# A minibinder against the edge of an anti-sigma F factor antagonist

The surface covered by the binder consisted of the target's first strand and a neighbouring helix, with a small patch on a helix near the C-terminus. The target was an anti-sigma F factor antagonist from Oscillospiraceae, and the binder was a 65-residue miniprotein.

Target sequence: MEISVLIKNKTLIVSLTGELDHHSAKEVKDMVEEVIKNRGVKNLIFDFSKLSFMDSSGIGVVIGRYKLITAMGGNVAIVSCSRNIDRLLKMSGITKLIATYDSLKGALKTIQEEIS

Starting binder: SYLDNPNEPAVYVKMVRRGKRYRFTVEATPAAPESEFVMLIRAVLGQTPLSKEEQERIIREALAQ

Predicted structure:
């Protein structure tokens, strides 16, 4: 499993390669919370473009971080470009709460345009 | 690249786990505050079984770059 984190313009981008399941979900949850707690992170992007699998533990991580960020007045986005992950996000109801994008560039442009 | 503007603060940490071994890539723009760099590295390293001594060594080596 690979985890990449990038902080840019108060946006935390978490990129995952491999699987987000009950073996890895706590690690991702705790890492994201620690970064958010210690810095003025406003927005969060989950980059799932290299994610091969996600289960209910992974869905819980996404929803929990969505609730945390939105309670702080921020926005959450998801990058996904695989058919299997897109179906899971839709079936889980995440797409009703969180906008999805097919590229990180597109997600960043939209999430950072709230300033006018 | 998201790190291509040296005047824009950005910090990047990548962790690759292969069995019991961990590899880290750390990058930052010159504009990034050192405190933000250290915080992000510590958040990633804290999710590993590495000792606190090893974690601090990795941070010091990254800062020396």
């Amino acid at each position: 499993m690979e985890i990449s984190v990038l902080i840019k313009n108060k946006t935390l981008i978490v990129s995952l390669t491999g699987e987000l399941d009950h073996h890895s979900a706590k690690e991702v949850k705790d890492m994201v919370e620690e970064v958010i707690k210690n810095r003025g992170v406003k927005n969060l992007i989950f980059d799932f473009s290299k994610l091969s699998f996600m289960d209910s533990s992974g869905i819980g991580v996404v929803i929990g971080r969505y609730k945390l960020i939105t309670a702080m007045g921020g926005n959450v986005a998801i990058v996904s470009c695989s058919r299997n992950i897109d179906r899971l996000l839709k079936m889980s109801g995440i797409t009703k709460l969180i906008a999805t994008y097919d590229s990180l560039k597109g997600a960043l442009k939209t999430i950072q345009e709230e300033i006018s | 690249s998201y790190l291509d503007n040296p005047n824009e603060p950005a910090v990047y940490v990548k962790m690759v786990r292969r069995g019991k071994r961990y590899r880290f890539t750390v990058e930052a723009t010159p504009a990034a505050p050192e405190s933000e760099f250290v915080m992000l590295i510590r958040a990633v390293l804290g999710q590993t079984p590495l000792s606190k001594e090893e974690q601090e060594r990795i941070i010091r080596e990254a800062l020396a770059q």

All structures and outcomes here came from computer prediction, and none was checked by experiment.

At the start, the binder's first strand paired with target Met1 to Ile7 through backbone hydrogen bonds. Its helix lay across that strand and the target helix, while its N-terminal loop reached target Lys8, Leu104 and Leu108. In each round, a script edited the best design so far, the baseline.

## The binder's helix and N-terminal loop

In round 1, under p.Val44Ile+p.Gln47Tyr, predicted affinity went down. On the binder's helix, Ile44 kept target Met31 and added Val5, while Tyr47 kept Met31 but traded Asp30 for Glu27. Binder Tyr2 lost its hydrogen bond to target Lys8. The larger side chains had found new partners without an overall benefit.

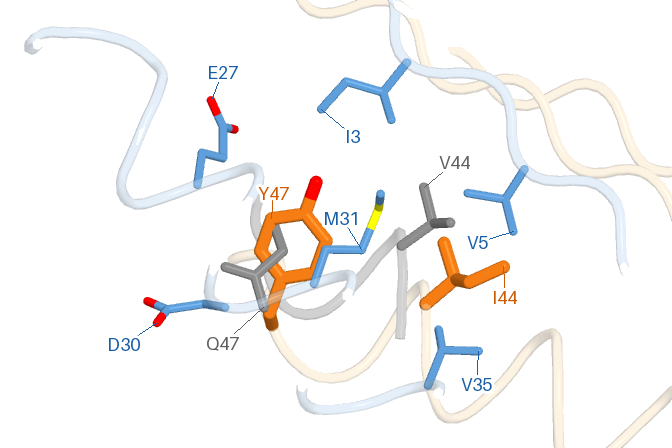
The p.Val44Ile+p.Gln47Tyr edits near target Val5, Glu27, Asp30 and Met31, with old side chains gray, new ones orange and target residues blue. Each close-up shows one of several predicted models, with close polar atoms joined by dashes; some don't hold up in repeat predictions, and the text doesn't count them.

With p.Glu8Leu+p.Glu36Gln in round 2, modelled binding suffered badly, and the binder could not be placed reliably. Binder Glu8 had made a salt bridge to target Lys8 and a hydrogen bond to Asn9, while Glu36 had grazed target Ile7 and Arg39. Removing negative charge beside these basic residues was a plausible cause.

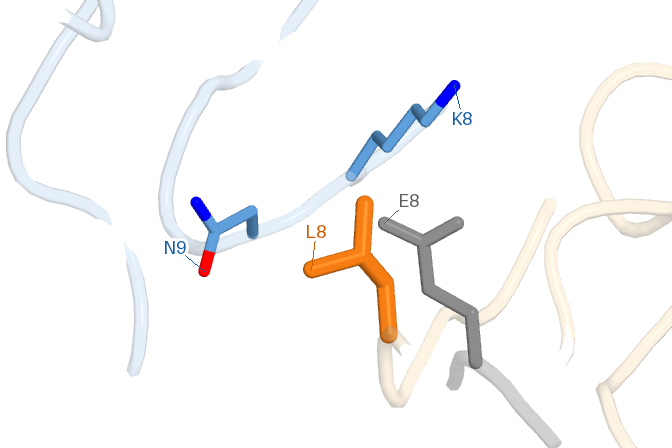
The p.Glu8Leu edit beside target Lys8 and Asn9.

Round 3 brought p.Glu8Ile+p.Pro9Leu, and computed binding was sharply reduced, again without a dependable pose. Isoleucine could not reproduce the polar bonds of binder Glu8. Pro9 had only brushed target Ile7 to Asn9, but its ring may have held the loop in shape.

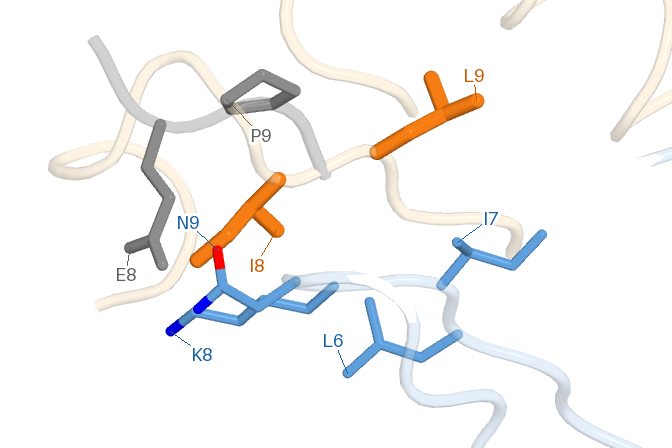
The p.Glu8Ile+p.Pro9Leu variant laid onto the earlier pose, near target Ile7, Lys8 and Asn9.

Round 4, p.Leu40Gly+p.Ala43Gly, gave a large decrease in predicted binding. Binder Leu40 had rested on target Val5, Ile7 and Val35, and Ala43 on Glu34. The glycines hardly reached the target, probably leaving a hydrophobic patch uncovered and making the helix less stable.

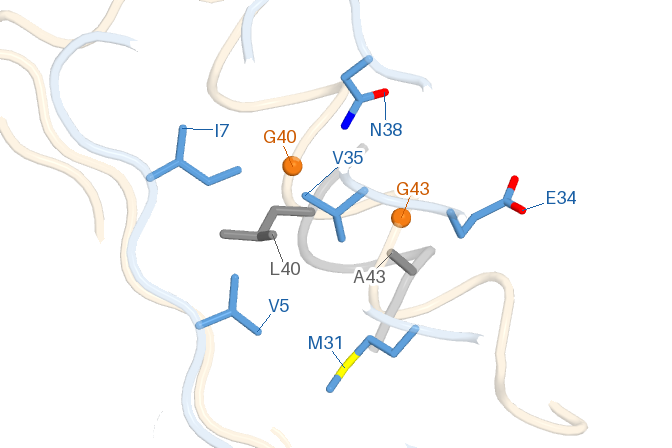
The p.Leu40Gly+p.Ala43Gly edits opposite target Val5, Ile7, Glu34 and Val35.

## The paired strands and their surroundings

Under p.Tyr12Leu+p.Ala43Ile in round 5, predicted affinity went up. On the binder's strand, Leu12 kept target Leu6 but gave up tyrosine's hydrogen bond to Ser4. On the helix, Ile43 reached target Met31 and Val35 as well as Glu34, and binder Glu36 gained a salt bridge to target Arg39. Fuller hydrophobic coverage was a likely explanation, though neither edit was tested alone. Both entered the baseline.

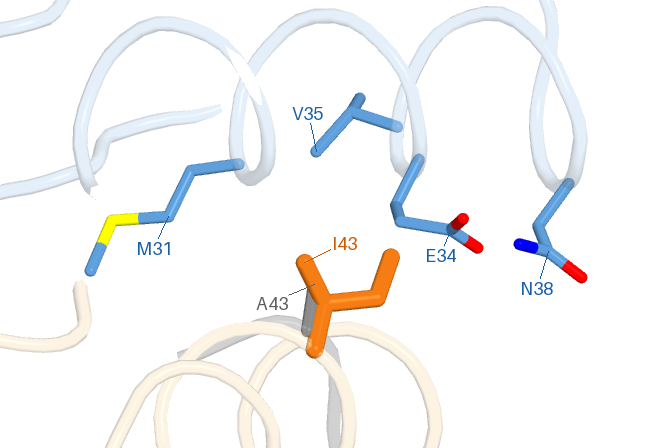
The p.Ala43Ile edit among target Met31, Glu34 and Val35.

With p.Leu12Val+p.Val16Ile in round 6, modelled binding suffered heavily. The two strand positions kept their partners, target Leu6 and Glu2 respectively, and binder Ala10 lost touch with target Lys8. So small a change in contacts did not explain the drop.

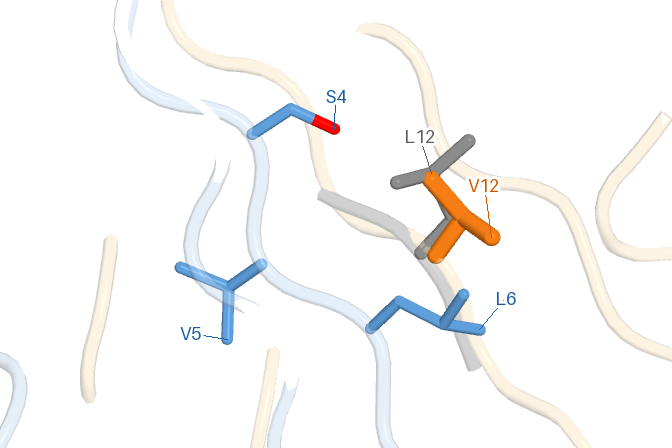
The p.Leu12Val edit opposite target Ser4, Val5 and Leu6.

Computed binding improved after round 7's p.Arg18Lys+p.Glu36Asp. Binder position 18 had no steady target contact before or after, and the shorter Asp36 preserved the salt bridge to target Arg39. The contacts offered no clear reason for the gain. Both edits were carried forward.

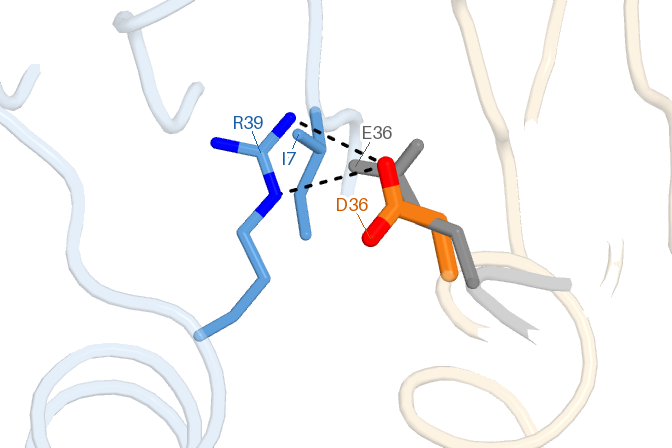
The p.Glu36Asp edit near target Ile7 and Arg39.

For p.Tyr2Leu+p.Leu40Arg in round 8, the prediction was a steep decrease in binding, with no trustworthy pose. Binder Tyr2 had lain against target Leu6 and Leu104, and Leu40 against Val5 and Ile7. Putting a charge on that hydrophobic patch was probably costly, although losing the aromatic ring could also have mattered.

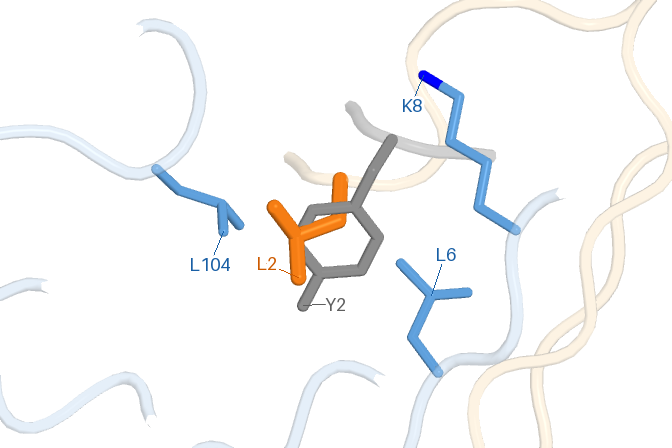
The p.Tyr2Leu edit near target Leu6, Lys8 and Leu104.

Under round 9's p.Leu3Val+p.Leu12Ile, predicted affinity fell. Binder position 3 still skimmed target Leu6, and position 12 still rested on it. With Val12 and Ile12 both in weaker-ranked designs, branching close to the backbone may have fitted poorly here, but the contacts did not show why.

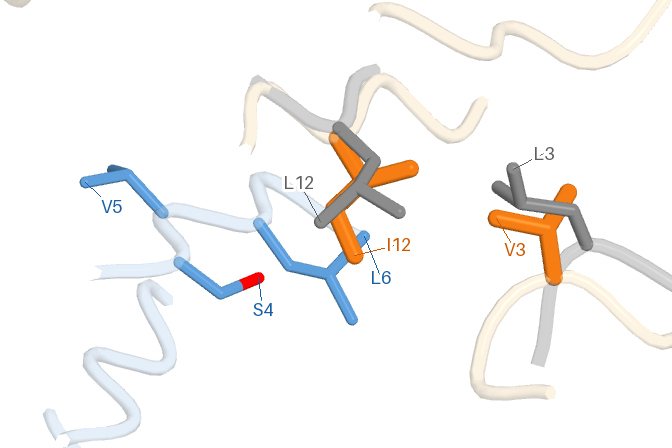
The p.Leu3Val+p.Leu12Ile edits near target Ser4, Val5 and Leu6.

## The helix face and the flanking charges

In round 10, with p.Met15Ile+p.Gln47Asn, modelled binding suffered greatly. Binder Ile15 kept methionine's backbone pairing and side-chain contact with target Ile3. Asn47 held on to target Met31, exchanged Glu27 for Asp30 and hydrogen-bonded to Glu34, while binder Arg17 lost its packing against target Met1. The new hydrogen bond evidently did not offset whatever the pair cost.

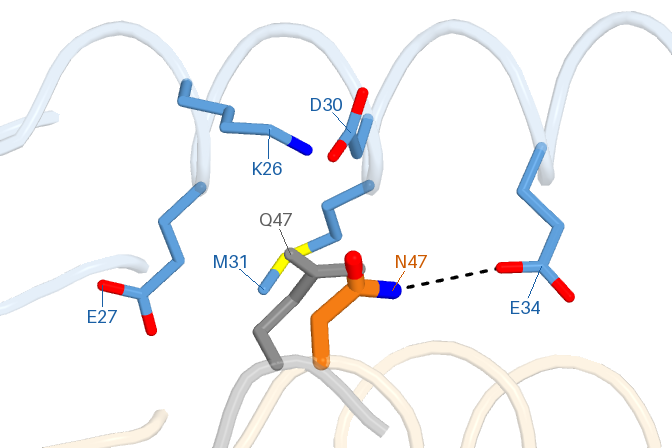
The p.Gln47Asn edit near target Glu27, Asp30, Met31 and Glu34.

Computed binding was much reduced after p.Leu40Glu+p.Ile43Leu in round 11, and the pose became uncertain. Binder Leu40 had covered target Val5 and Ile7, and Ile43 had covered Met31, Glu34 and Val35. As in round 8, a charge facing hydrophobic residues was the natural suspect, so Leu43 could not be judged separately.

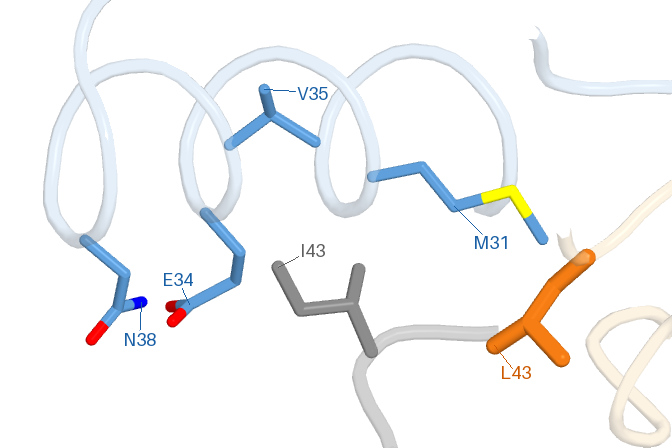
The p.Ile43Leu edit, with the variant laid onto the earlier pose, near target Met31, Glu34 and Val35.

Round 12, p.Met39Gln+p.Ile43Thr, produced a decrease in predicted binding. Binder Gln39 stayed against target Arg39, as methionine had. Thr43 kept target Glu34 and Val35 but lost Met31, suggesting that a smaller, more polar side chain covered this patch less well.

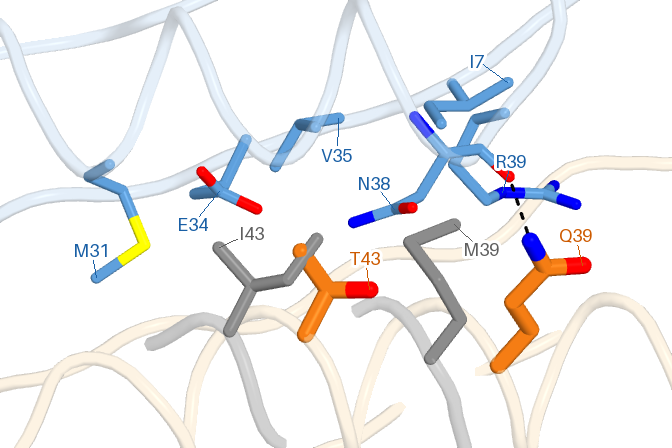
The p.Met39Gln+p.Ile43Thr edits near target Met31, Glu34, Val35 and Arg39.

Under p.Glu8Asp+p.Leu40Met in round 13, predicted affinity dropped. Binder Asp8 kept the salt bridge to target Lys8 but no longer nestled against it. Met40 retained target Val5 and Ile7 and added Leu6. Charge and hydrophobicity were conserved, so side-chain length or shape may have made the difference.

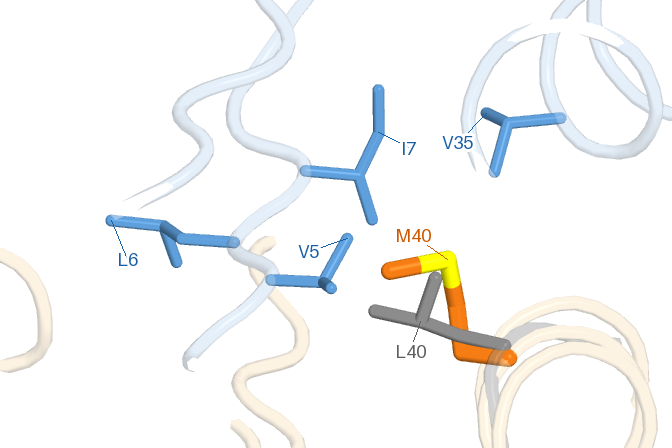
The p.Leu40Met edit against target Val5, Leu6 and Ile7.

With p.Met39Lys+p.Leu40Val in round 14, modelled binding suffered severely. Binder Lys39 made only glancing contact with target Arg39, perhaps because like charges repel. The shorter Val40 kept target Ile7 and touched Arg39 but lost Val5, and binder Ile43 slipped off target Met31.

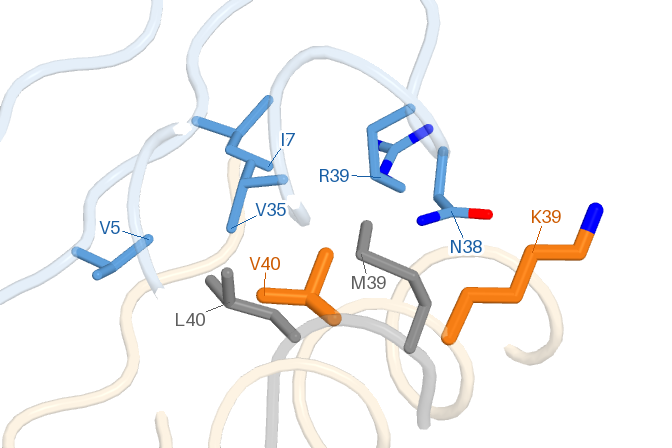
The p.Met39Lys+p.Leu40Val edits near target Val5, Ile7 and Arg39.

After round 15's p.Glu8Asp+p.Lys14Asn, computed binding was far weaker. Neither new residue held a steady target contact, so the salt bridges from binder Glu8 to target Lys8 and from binder Lys14 to target Glu2 were both gone. Asp8 had kept its bridge in round 13, which hinted that replacing Lys14 had unsettled the wider interface.

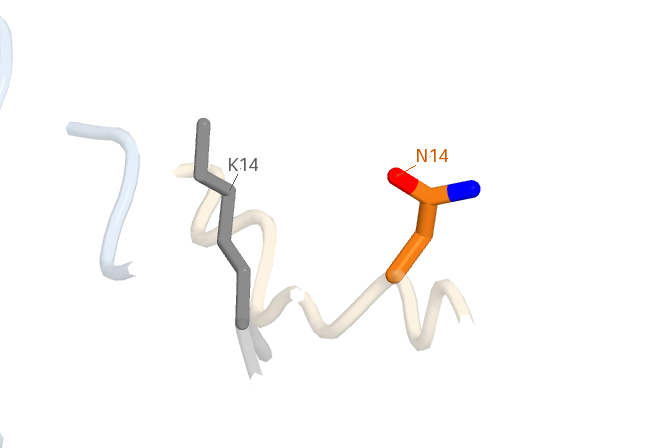
The p.Lys14Asn edit, with the old binder laid onto the new pose and no target residue close enough to draw.

## The strand and the two ends of the binder's helix

For p.Leu12Tyr+p.Phe37Leu in round 16, the prediction was an increase in binding. The restored binder Tyr12 spanned target Ser4 and Leu6, where leucine had touched only Leu6, and binder Tyr2 gained a hydrogen bond to the backbone of target Lys105. Position 37 had no steady target contact either way, so any effect there was presumably indirect. Both edits joined the baseline. Tyrosine's return also suggested that round 5 had owed its gain to Ile43.

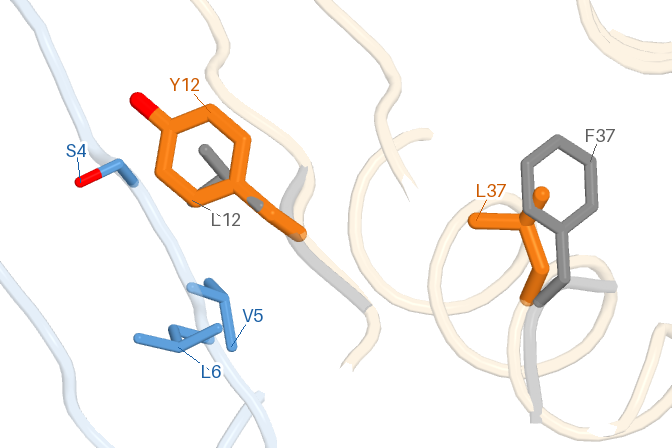
The p.Leu12Tyr+p.Phe37Leu edits, with target Ser4, Val5 and Leu6.

Under p.Val44Leu+p.Gln47Asn in round 17, predicted affinity declined. Binder Val44 had only grazed target Val5 and Met31, whereas Leu44 pressed against Ile3 and Val5. Asn47 kept target Glu27 but lost Met31. Binder Arg17 lost its backbone bond to target Met1 and its salt bridge to Glu27, so the pair may have disturbed the end of the strand.

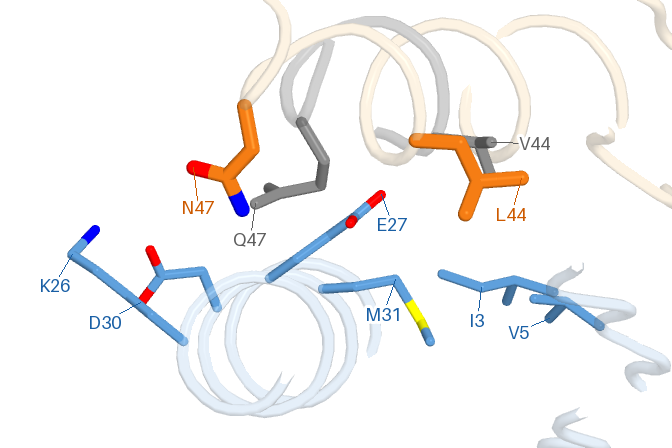
The p.Val44Leu+p.Gln47Asn edits near target Ile3, Val5, Glu27 and Met31.

With p.Arg17Asn+p.Gln47Tyr in round 18, modelled binding suffered. Binder Asn17 kept the backbone bond to target Met1 but lost arginine's packing there and its salt bridge to Glu27. Tyr47 left Glu27 and hydrogen-bonded to target Glu34 and the Asp30 backbone, apparently without making up the loss.

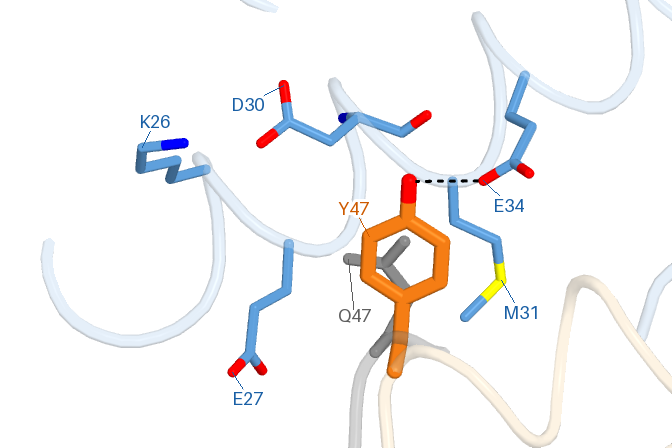
The p.Gln47Tyr edit near target Glu27, Asp30, Met31 and Glu34.

Computed binding was greatly reduced after p.Arg17Leu+p.Gln47Phe in round 19. Binder Leu17 likewise kept only the backbone bond to target Met1. Phe47 lay against target Asp30, Met31 and Glu34 but had no hydroxyl to offer the acidic residues, which may partly explain a larger drop than in round 18.

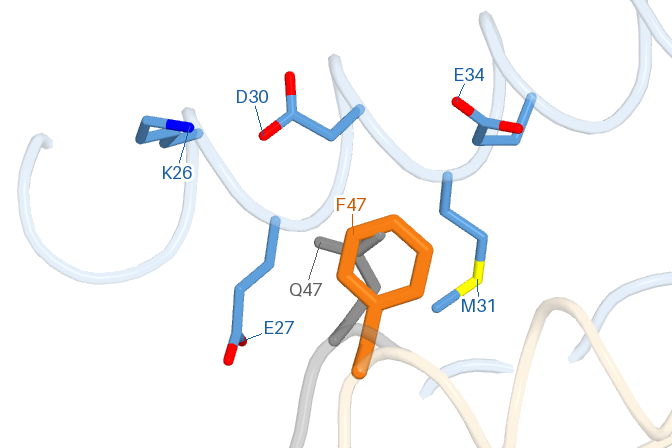
The p.Gln47Phe edit near target Asp30, Met31 and Glu34.

## The whole interface

The best design was the baseline from round 16, carrying p.Arg18Lys+p.Glu36Asp+p.Phe37Leu+p.Ala43Ile relative to the start. Its predicted binding was far better than the starting binder's, and its interface was modelled with confidence.

Final binder: SYLDNPNEPAVYVKMVRKGKRYRFTVEATPAAPESDLVMLIRIVLGQTPLSKEEQERIIREALAQ

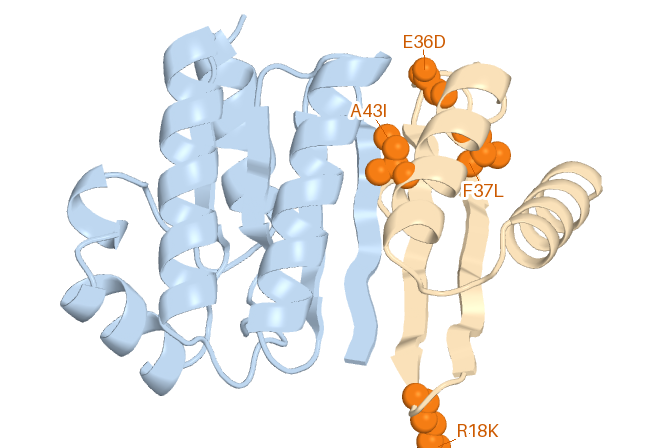
The final complex, with the target pale blue, the binder pale orange and the side chains that differ from the start as orange spheres.

Because edits came in pairs, the preferences at single positions remained inferences. The predictions favored a binder strand paired through Val11, Val13, Met15 and Arg17 with the target's first strand, with a broad Tyr12 over target Ser4 and Leu6. On the binder's helix, they favored hydrophobic side chains of the right shape: Leu40 over target Val5 and Ile7, and Ile43 over Met31, Glu34 and Val35.

Around this core, they favored complementary charges, with binder Glu8 facing target Lys8, Asp36 facing Arg39 and Arg17 facing Glu27. They also favored keeping binder Lys14 on the strand, the aromatic Tyr2 near target Leu104 and Leu108, and the polar Gln47 beside target Glu27 and Met31.

The predictions argued against charged or short side chains at binder position 40, glycine or threonine at 43, valine or isoleucine at 12, hydrophobic residues at 8, and lysine at 39 opposite target Arg39. Extra bulk at 44 and aromatic rings at 47 reached new target residues, but appeared only in designs with lower predicted affinity.